Mutating a minibinder against HipA N-terminal subdomain 1 domain-containing protein

The target is HipA N-terminal subdomain 1 domain-containing protein, or possibly one domain of it: MISISTLKKILSRQDGREQLRTPKHEEANLRLQYRKLDVGYLSLYDGKWHFEYTDDFRCQTNVCPLIDFPHTDKPYESEVLWPFFAIRIPGLGQPAVQRVIREENLDKHNEAQLLKRFGKMTIANPFILTPISQE

The starting minibinder is: STEEYVKMLEEIRQEFKKTGNKRKGLELAALLDGFYQAANGYAPLTQEEIDAYYALKAEILSS

Modelled complex:
Amino acid sequence: MISISTLKKILSRQDGREQLRTPKHEEANLRLQYRKLDVGYLSLYDGKWHFEYTDDFRCQTNVCPLIDFPHTDKPYESEVLWPFFAIRIPGLGQPAVQRVIREENLDKHNEAQLLKRFGKMTIANPFILTPISQE
Amino acid sequence: STEEYVKMLEEIRQEFKKTGNKRKGLELAALLDGFYQAANGYAPLTQEEIDAYYALKAEILSS
């Protein structure tokens, strides 16, 4: 059984993210998958995050909807990245993360860049989030 | 179990009351839900579980 002290330890590894911002003029497109099932798309445009489920997800009943997106037939938008996705960004105080940011010339305040670079997997859930081409 | 999920949500609520940190409160709830659902094979949550989750979320967002 997971405990609150364990959850707090996991989140403490994510310290240093207080100054992340949603870029107003950047676009991002990512696909959320569970095993072989395409679950939904997370997009950033017009300064807002957008999430919507795929048709494949709507046509199956083996995996229930995400708790923060309970209706599979509507799009969602938010000026703030939902915690389901935000927890995928690692703590920026970790030396290994700082090294990647420096070496790849990432903007440590750019939530979209960091999500694309680091957000593929999380210990918190088995969903995989991968960038997709806008083209 | 439902009892465990609801009890953990209550513990998160108490942590939020101590820190006042909305972001961390919401992220703790997301972590809990992720671990809980993975352990339970992504079966649908009970209405009691759903209600408890949203009650916590609403409290955090409204403070």

All structures and effects on binding described here are computed, and none has been tested by experiment.

What does p.Phe35Leu do in the binder's second helix? Predicted affinity is essentially unchanged, so the starting design remains the parent sequence. Phe35 rests against target Ile2, Leu7, Ile10, Ile123 and Ala124, a greasy patch that the smaller leucine only grazes. Binder Met8, Leu31 and Leu32 pick up contacts with that patch, which may compensate.

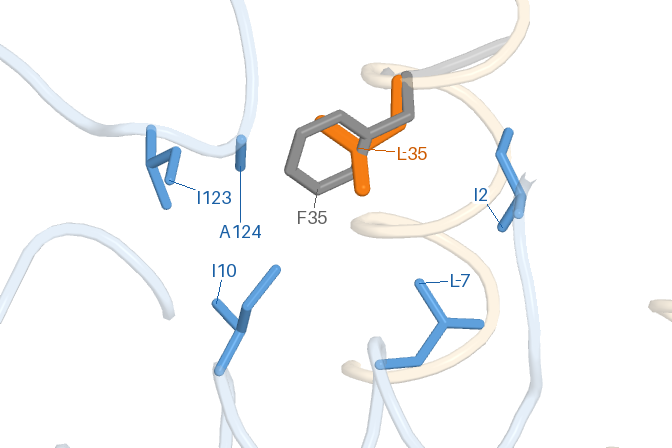
The p.Phe35Leu site, with the old side chain gray, the new one orange, and target Ile2, Leu7, Ile10, Ile123 and Ala124 blue. Here and below, any dashes link polar atoms that lie close in one sampled model; the description keeps to bonds found in a majority of the models.

How about p.Glu4Tyr, early in the first helix? Computed binding goes up, and this mutant becomes the parent sequence. Like glutamate, tyrosine lies against target Met1, but it adds a hydrogen bond to the backbone of target Ile2. A ring tipped with a hydroxyl plausibly suits this mix of nonpolar side chains and available backbone. Elsewhere, binder Leu32 meets target Leu7, while binder Lys24 loses its salt bridge to target Asp15.

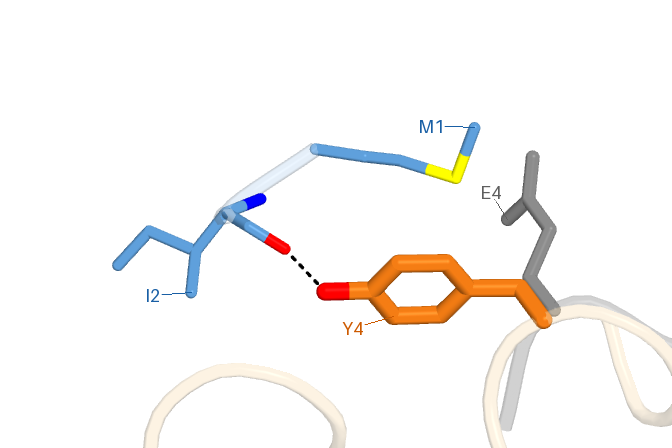
The p.Glu4Tyr site with target Met1 and Ile2.

What happens when p.Tyr4Ile, p.Glu15Thr, p.Phe35His and p.Tyr54Pro are combined? Predicted affinity decreases sharply. The mutant cannot be reliably placed on the target, so only the old contacts offer clues. Threonine cannot replace the salt bridge from binder Glu15 to target Lys8, histidine is polar for the patch around target Leu7, and proline may distort the third helix where it meets target Ile67.

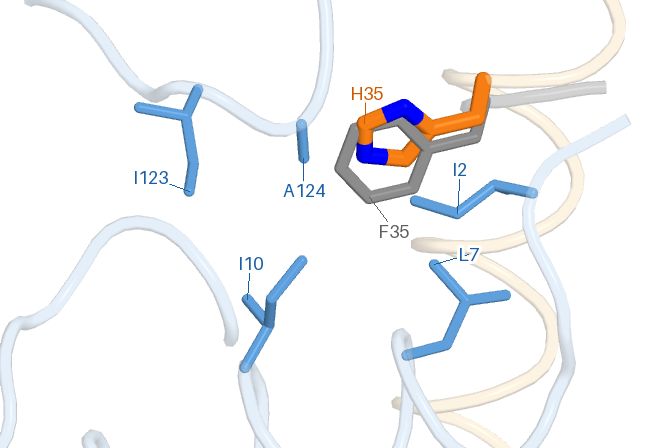
The p.Phe35His site with target Ile2, Leu7, Ile10, Ile123 and Ala124.

How do p.Leu32Glu, p.Gly34Trp and p.Tyr54Trp fare together? They are strongly disfavored by the calculation, which yields no trustworthy complex. Glutamate puts a charge where leucine touched target Leu7, and tryptophan may not fit where glycine brushed target Ala124. Replacing binder Tyr54 also removes the hydroxyl that probably supplies its hydrogen bond to the backbone of target Ile67. Any of these could contribute.

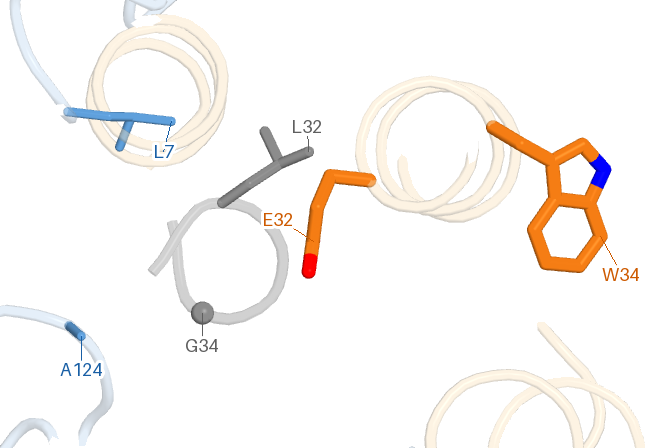
The p.Gly34Trp and p.Leu32Glu sites, overlaid on the parent pose, with target Leu7 and Ala124.

What does p.Tyr53Met do alone in the third helix? Computed binding goes down steeply. Tyrosine contacts target Ile67 and Asp68 and hydrogen-bonds to the aspartate, whereas methionine keeps only Ile67. Binder Leu45 also leaves Ile67, although binder Tyr54 reaches target Pro70. Nonpolar contact alone seems insufficient at this position.

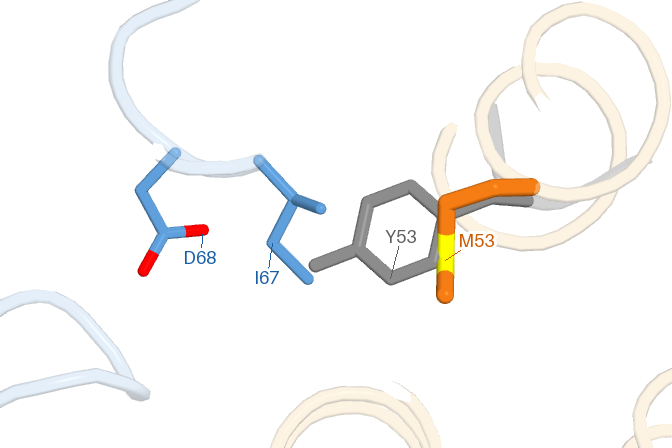
The p.Tyr53Met site with target Ile67 and Asp68.

What comes of p.Ala30Val and p.Phe35Leu in the second helix, with p.Tyr42Gln in the following loop? Predicted affinity increases, and all three join Tyr4 in the parent sequence. Where alanine reached only target Pro83, the branched valine also reaches Phe84 and Ile87, perhaps filling that hydrophobic surface better. Binder Leu35 touches target Ile2 and shares a backbone hydrogen bond with target Ala124. Binder Gln42 keeps target Pro126 and trades Phe127 for Tyr34. The leucine was neutral on its own earlier, which hints at the other two mutations, but neither is isolated.

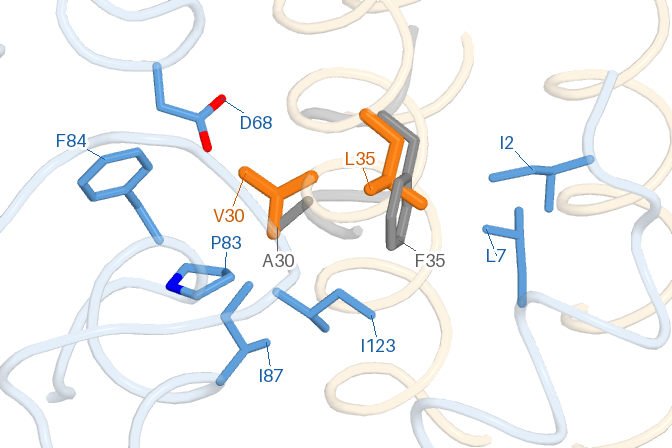
The p.Phe35Leu and p.Ala30Val sites with target Ile2, Leu7, Pro83, Phe84, Ile87 and Ile123.

Where do p.Tyr4Phe, p.Glu11Leu and p.Arg23Asp lead? They bring a large decrease in predicted affinity, with no dependable bound arrangement. In the parent, binder Tyr4 and Arg23 hydrogen-bond to the target backbone at Ile2 and Arg17, respectively, and binder Glu11 leans on target Ile4. Phenylalanine lacks the hydroxyl and aspartate lacks arginine's reach and donor groups, so losing those bonds is one possible explanation.

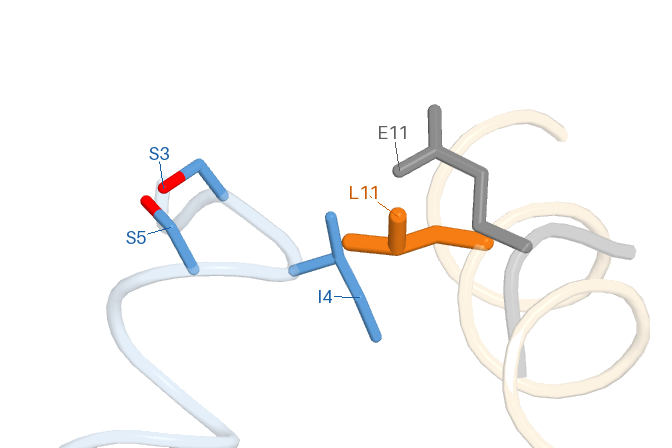
The p.Glu11Leu site, overlaid on the parent pose, with target Ser3, Ile4 and Ser5.

What if the binder takes p.Glu11Asp, p.Lys18Arg, p.Leu32His and p.Asp33Asn? Computed binding goes far down. The binder shifts, with Asp11 and His32 losing their predecessors' contacts with target Ile4 and Leu7. Binder Arg18 has no stable partner, and Asn33 only skims target Ile67. Polar histidine may suit the target's leucine poorly, but contacts weaken as far away as the third helix, making blame hard to assign.

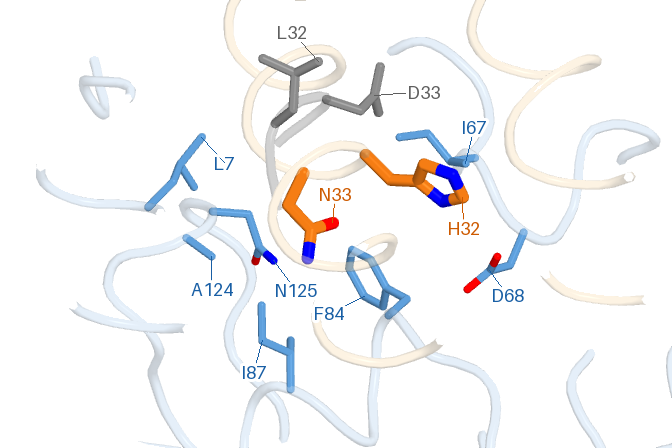
The p.Asp33Asn and p.Leu32His sites with target Leu7, Ile67, Asp68, Phe84, Ile87, Ala124 and Asn125.

How does the single mutation p.Val30Lys fare? It is heavily disfavored by the calculation. Valine sits against target Pro83, Phe84 and Ile87, but lysine finds no lasting contact and the binder moves. The likely reason is the cost of burying a long, charged side chain against a nonpolar surface.

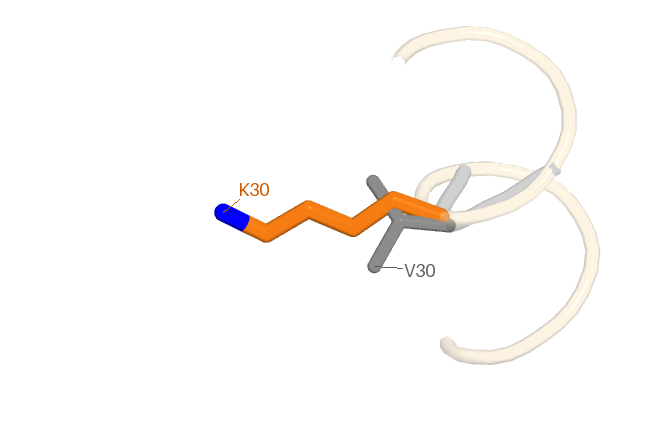
The p.Val30Lys site, with the parent binder overlaid on the mutant's pose.

And p.Glu15Trp, in the first helix? Predicted affinity decreases greatly, and the binder's placement becomes uncertain. Glutamate both lies along target Lys8 and pairs with its positive charge. Tryptophan cannot form that salt bridge and is much bulkier, so lost attraction, crowding or both may be responsible.

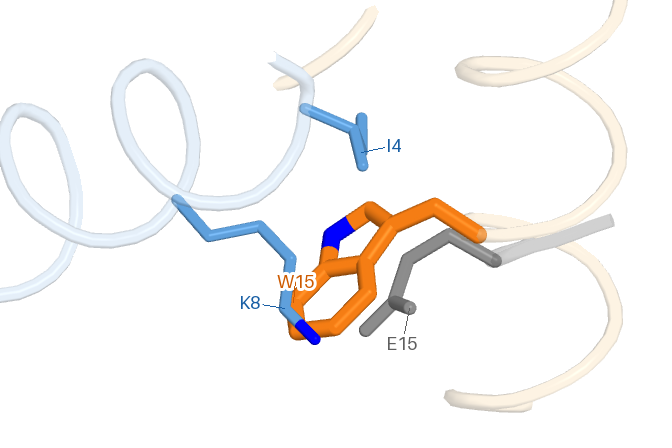
The p.Glu15Trp site, overlaid on the parent pose, with target Ile4 and Lys8.

What is the effect of p.Tyr4Ile, p.Glu27Tyr and p.Tyr53Met, one in each helix? Computed binding goes down. Binder Ile4 lets go of target Met1 and Ile2, and binder Met53 again misses target Asp68. Binder Tyr27 gives up the salt bridge to target Arg17 but spreads across target Leu11, Arg17, Pro83, Ala86 and Ile87, while binder Arg23 gains a salt bridge to target Glu18. These gains may explain why the drop is milder than for p.Tyr53Met alone, though the parent differs too.

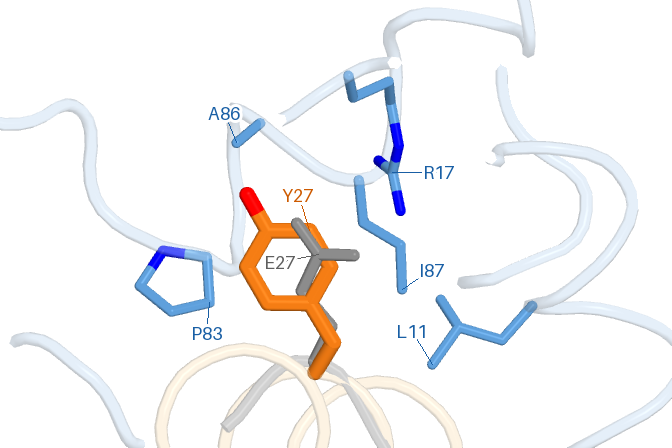
The p.Glu27Tyr site with target Leu11, Arg17, Pro83, Ala86 and Ile87.

What about p.Glu11Lys, p.Leu28Phe and p.Val30Lys? The calculation strongly disfavors this mutant and gives no convincing complex. Binder Lys30 was already damaging alone and could account for the result. That leaves open the effects of reversing the charge beside target Ile4 and of enlarging the leucine that fits among target Leu7, Lys8 and Leu11.

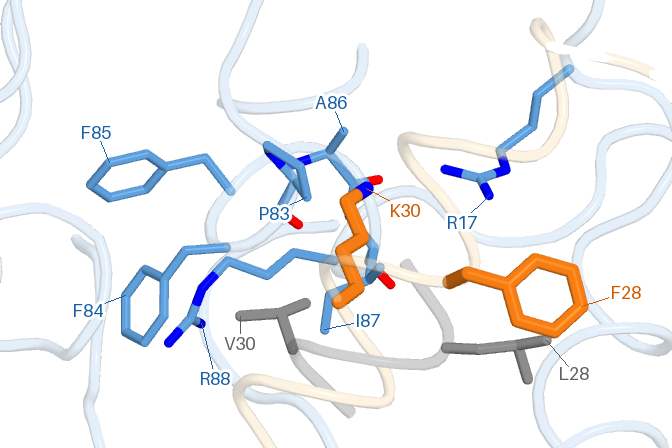
The p.Val30Lys and p.Leu28Phe sites, overlaid on the parent pose, with target Arg17 and Pro83 through Arg88.

How does the design respond to p.Tyr4Val, p.Arg23Tyr and p.Lys57Asn? Predicted affinity decreases by a wide margin, and the model is too uncertain to show new contacts. All three original residues make polar links, binder Tyr4 and Arg23 to the target backbone and binder Lys57 through a salt bridge to target Asp68. Short, neutral asparagine cannot reproduce that bridge, but its share of the loss is unknown.

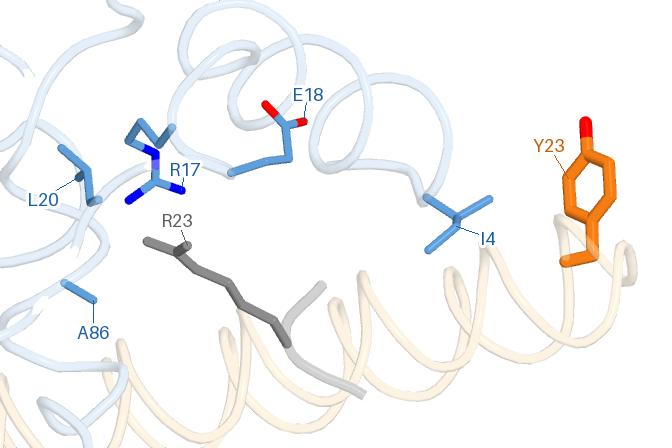
The p.Arg23Tyr site, overlaid on the parent pose, with target Ile4, Arg17, Glu18, Leu20 and Ala86.

What follows from p.Gln14Glu, p.Leu31Met, p.Asp33Asn and p.Ile50Lys? Computed binding goes up, and all four enter the parent sequence. In the second helix, Met31 keeps target Ile10, Leu11 and Ala124 while exchanging Leu7 for Ile87, perhaps because its flexible chain follows the surface more easily. Binder Asn33 holds target Ile67 as aspartate did, but without a charge beside that nonpolar residue. Binder Lys24 and Leu45 regain contact with target Leu11 and Ile67, respectively. Binder positions 14 and 50 make no persistent target contact before or after, so contacts cannot explain any part they play, and no single mutation can take the credit.

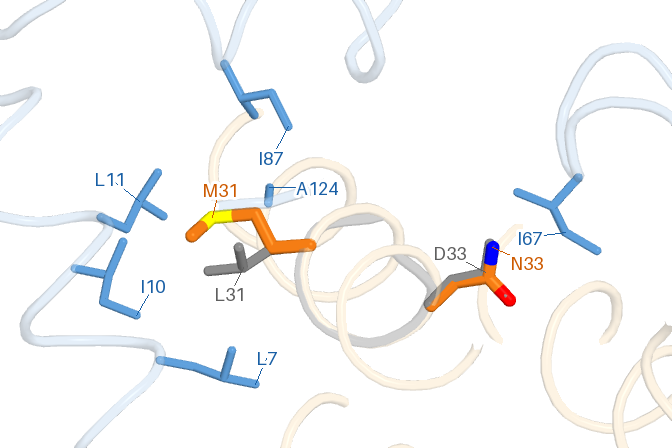
The p.Leu31Met and p.Asp33Asn sites with target Leu7, Ile10, Leu11, Ile67, Ile87 and Ala124.

What does p.Tyr53Gln do in the third helix? Computed binding goes down sharply. Although glutamine can donate hydrogen bonds, it behaves like methionine here, keeping target Ile67 and losing Asp68. Binder Val30 and Met31 also slip off target Ile87. Together, the two replacements suggest that tyrosine's rigid ring is needed to hold a donor within reach of the aspartate.

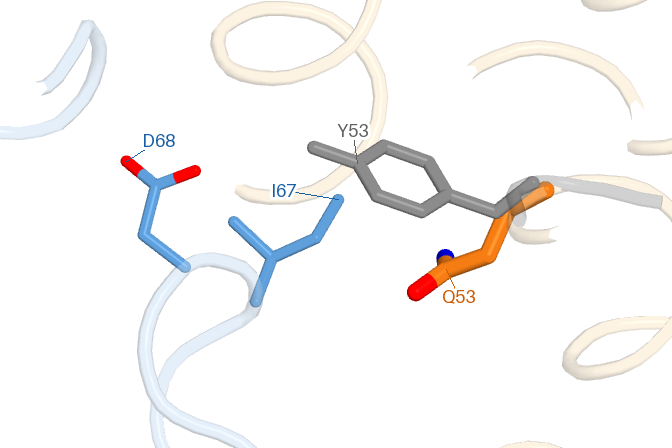
The p.Tyr53Gln site with target Ile67 and Asp68.

How does p.Met8Ile fare in the first helix? Predicted affinity stays about level, and the parent sequence keeps methionine. Met8 lies across target Ser3, Ile4 and Leu7, while isoleucine only brushes these and Ile2. Binder Leu32 gains a contact with target Ile2, possibly offsetting the looser fit.

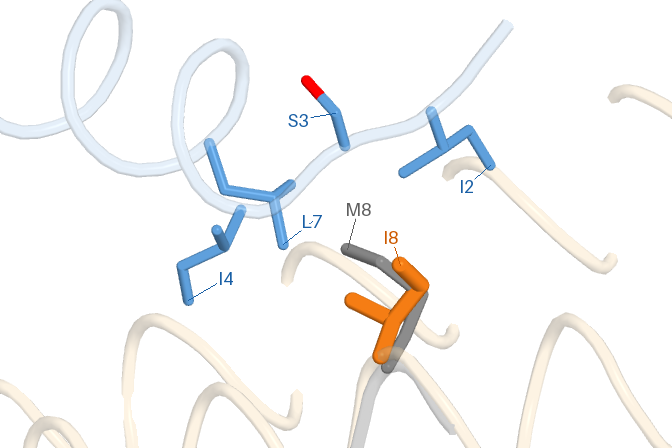
The p.Met8Ile site with target Ile2, Ser3, Ile4 and Leu7.

The best design, with predicted affinity far above the start, carries p.Glu4Tyr, p.Gln14Glu, p.Ala30Val, p.Leu31Met, p.Asp33Asn, p.Phe35Leu, p.Tyr42Gln and p.Ile50Lys: STEYYVKMLEEIREEFKKTGNKRKGLELAVMLNGLYQAANGQAPLTQEEKDAYYALKAEILSS

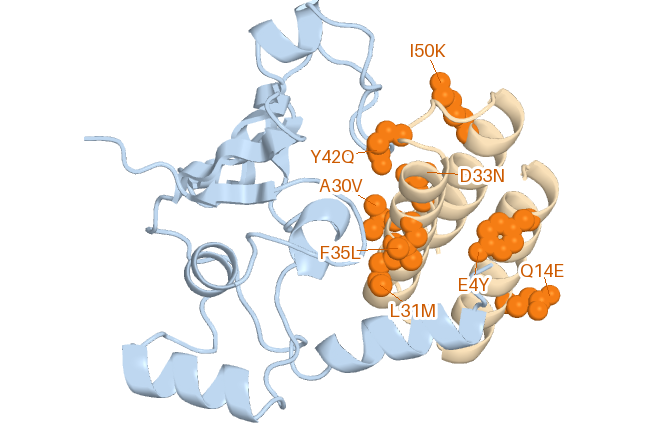
The final complex, with the target pale blue, the binder pale orange, and side chains that differ from the start as orange spheres.

Against this target, the predictions favor a nonpolar face on the binder's second helix. Leu28, Met31, Leu32 and Leu35 cover the surface formed by target Ile2, Leu7, Ile10, Leu11 and Ala124, while the binder's compact Val30 meets target Pro83, Phe84 and Ile87. There is some latitude, since binder position 35 tolerates phenylalanine or leucine, and position 8 methionine or isoleucine.

Around that core, the predictions favor well-placed polar groups. The clearest evidence supports binder Tyr4 at the backbone of target Ile2, binder Glu15 opposite target Lys8, and binder Tyr53 against target Ile67 and Asp68. Binder Arg23, Glu27, Tyr54 and Lys57 also look worth keeping, though they change only in combinations. The changes most clearly disfavored by the calculation are lysine at binder position 30, tryptophan in place of Glu15, and methionine or glutamine in place of Tyr53.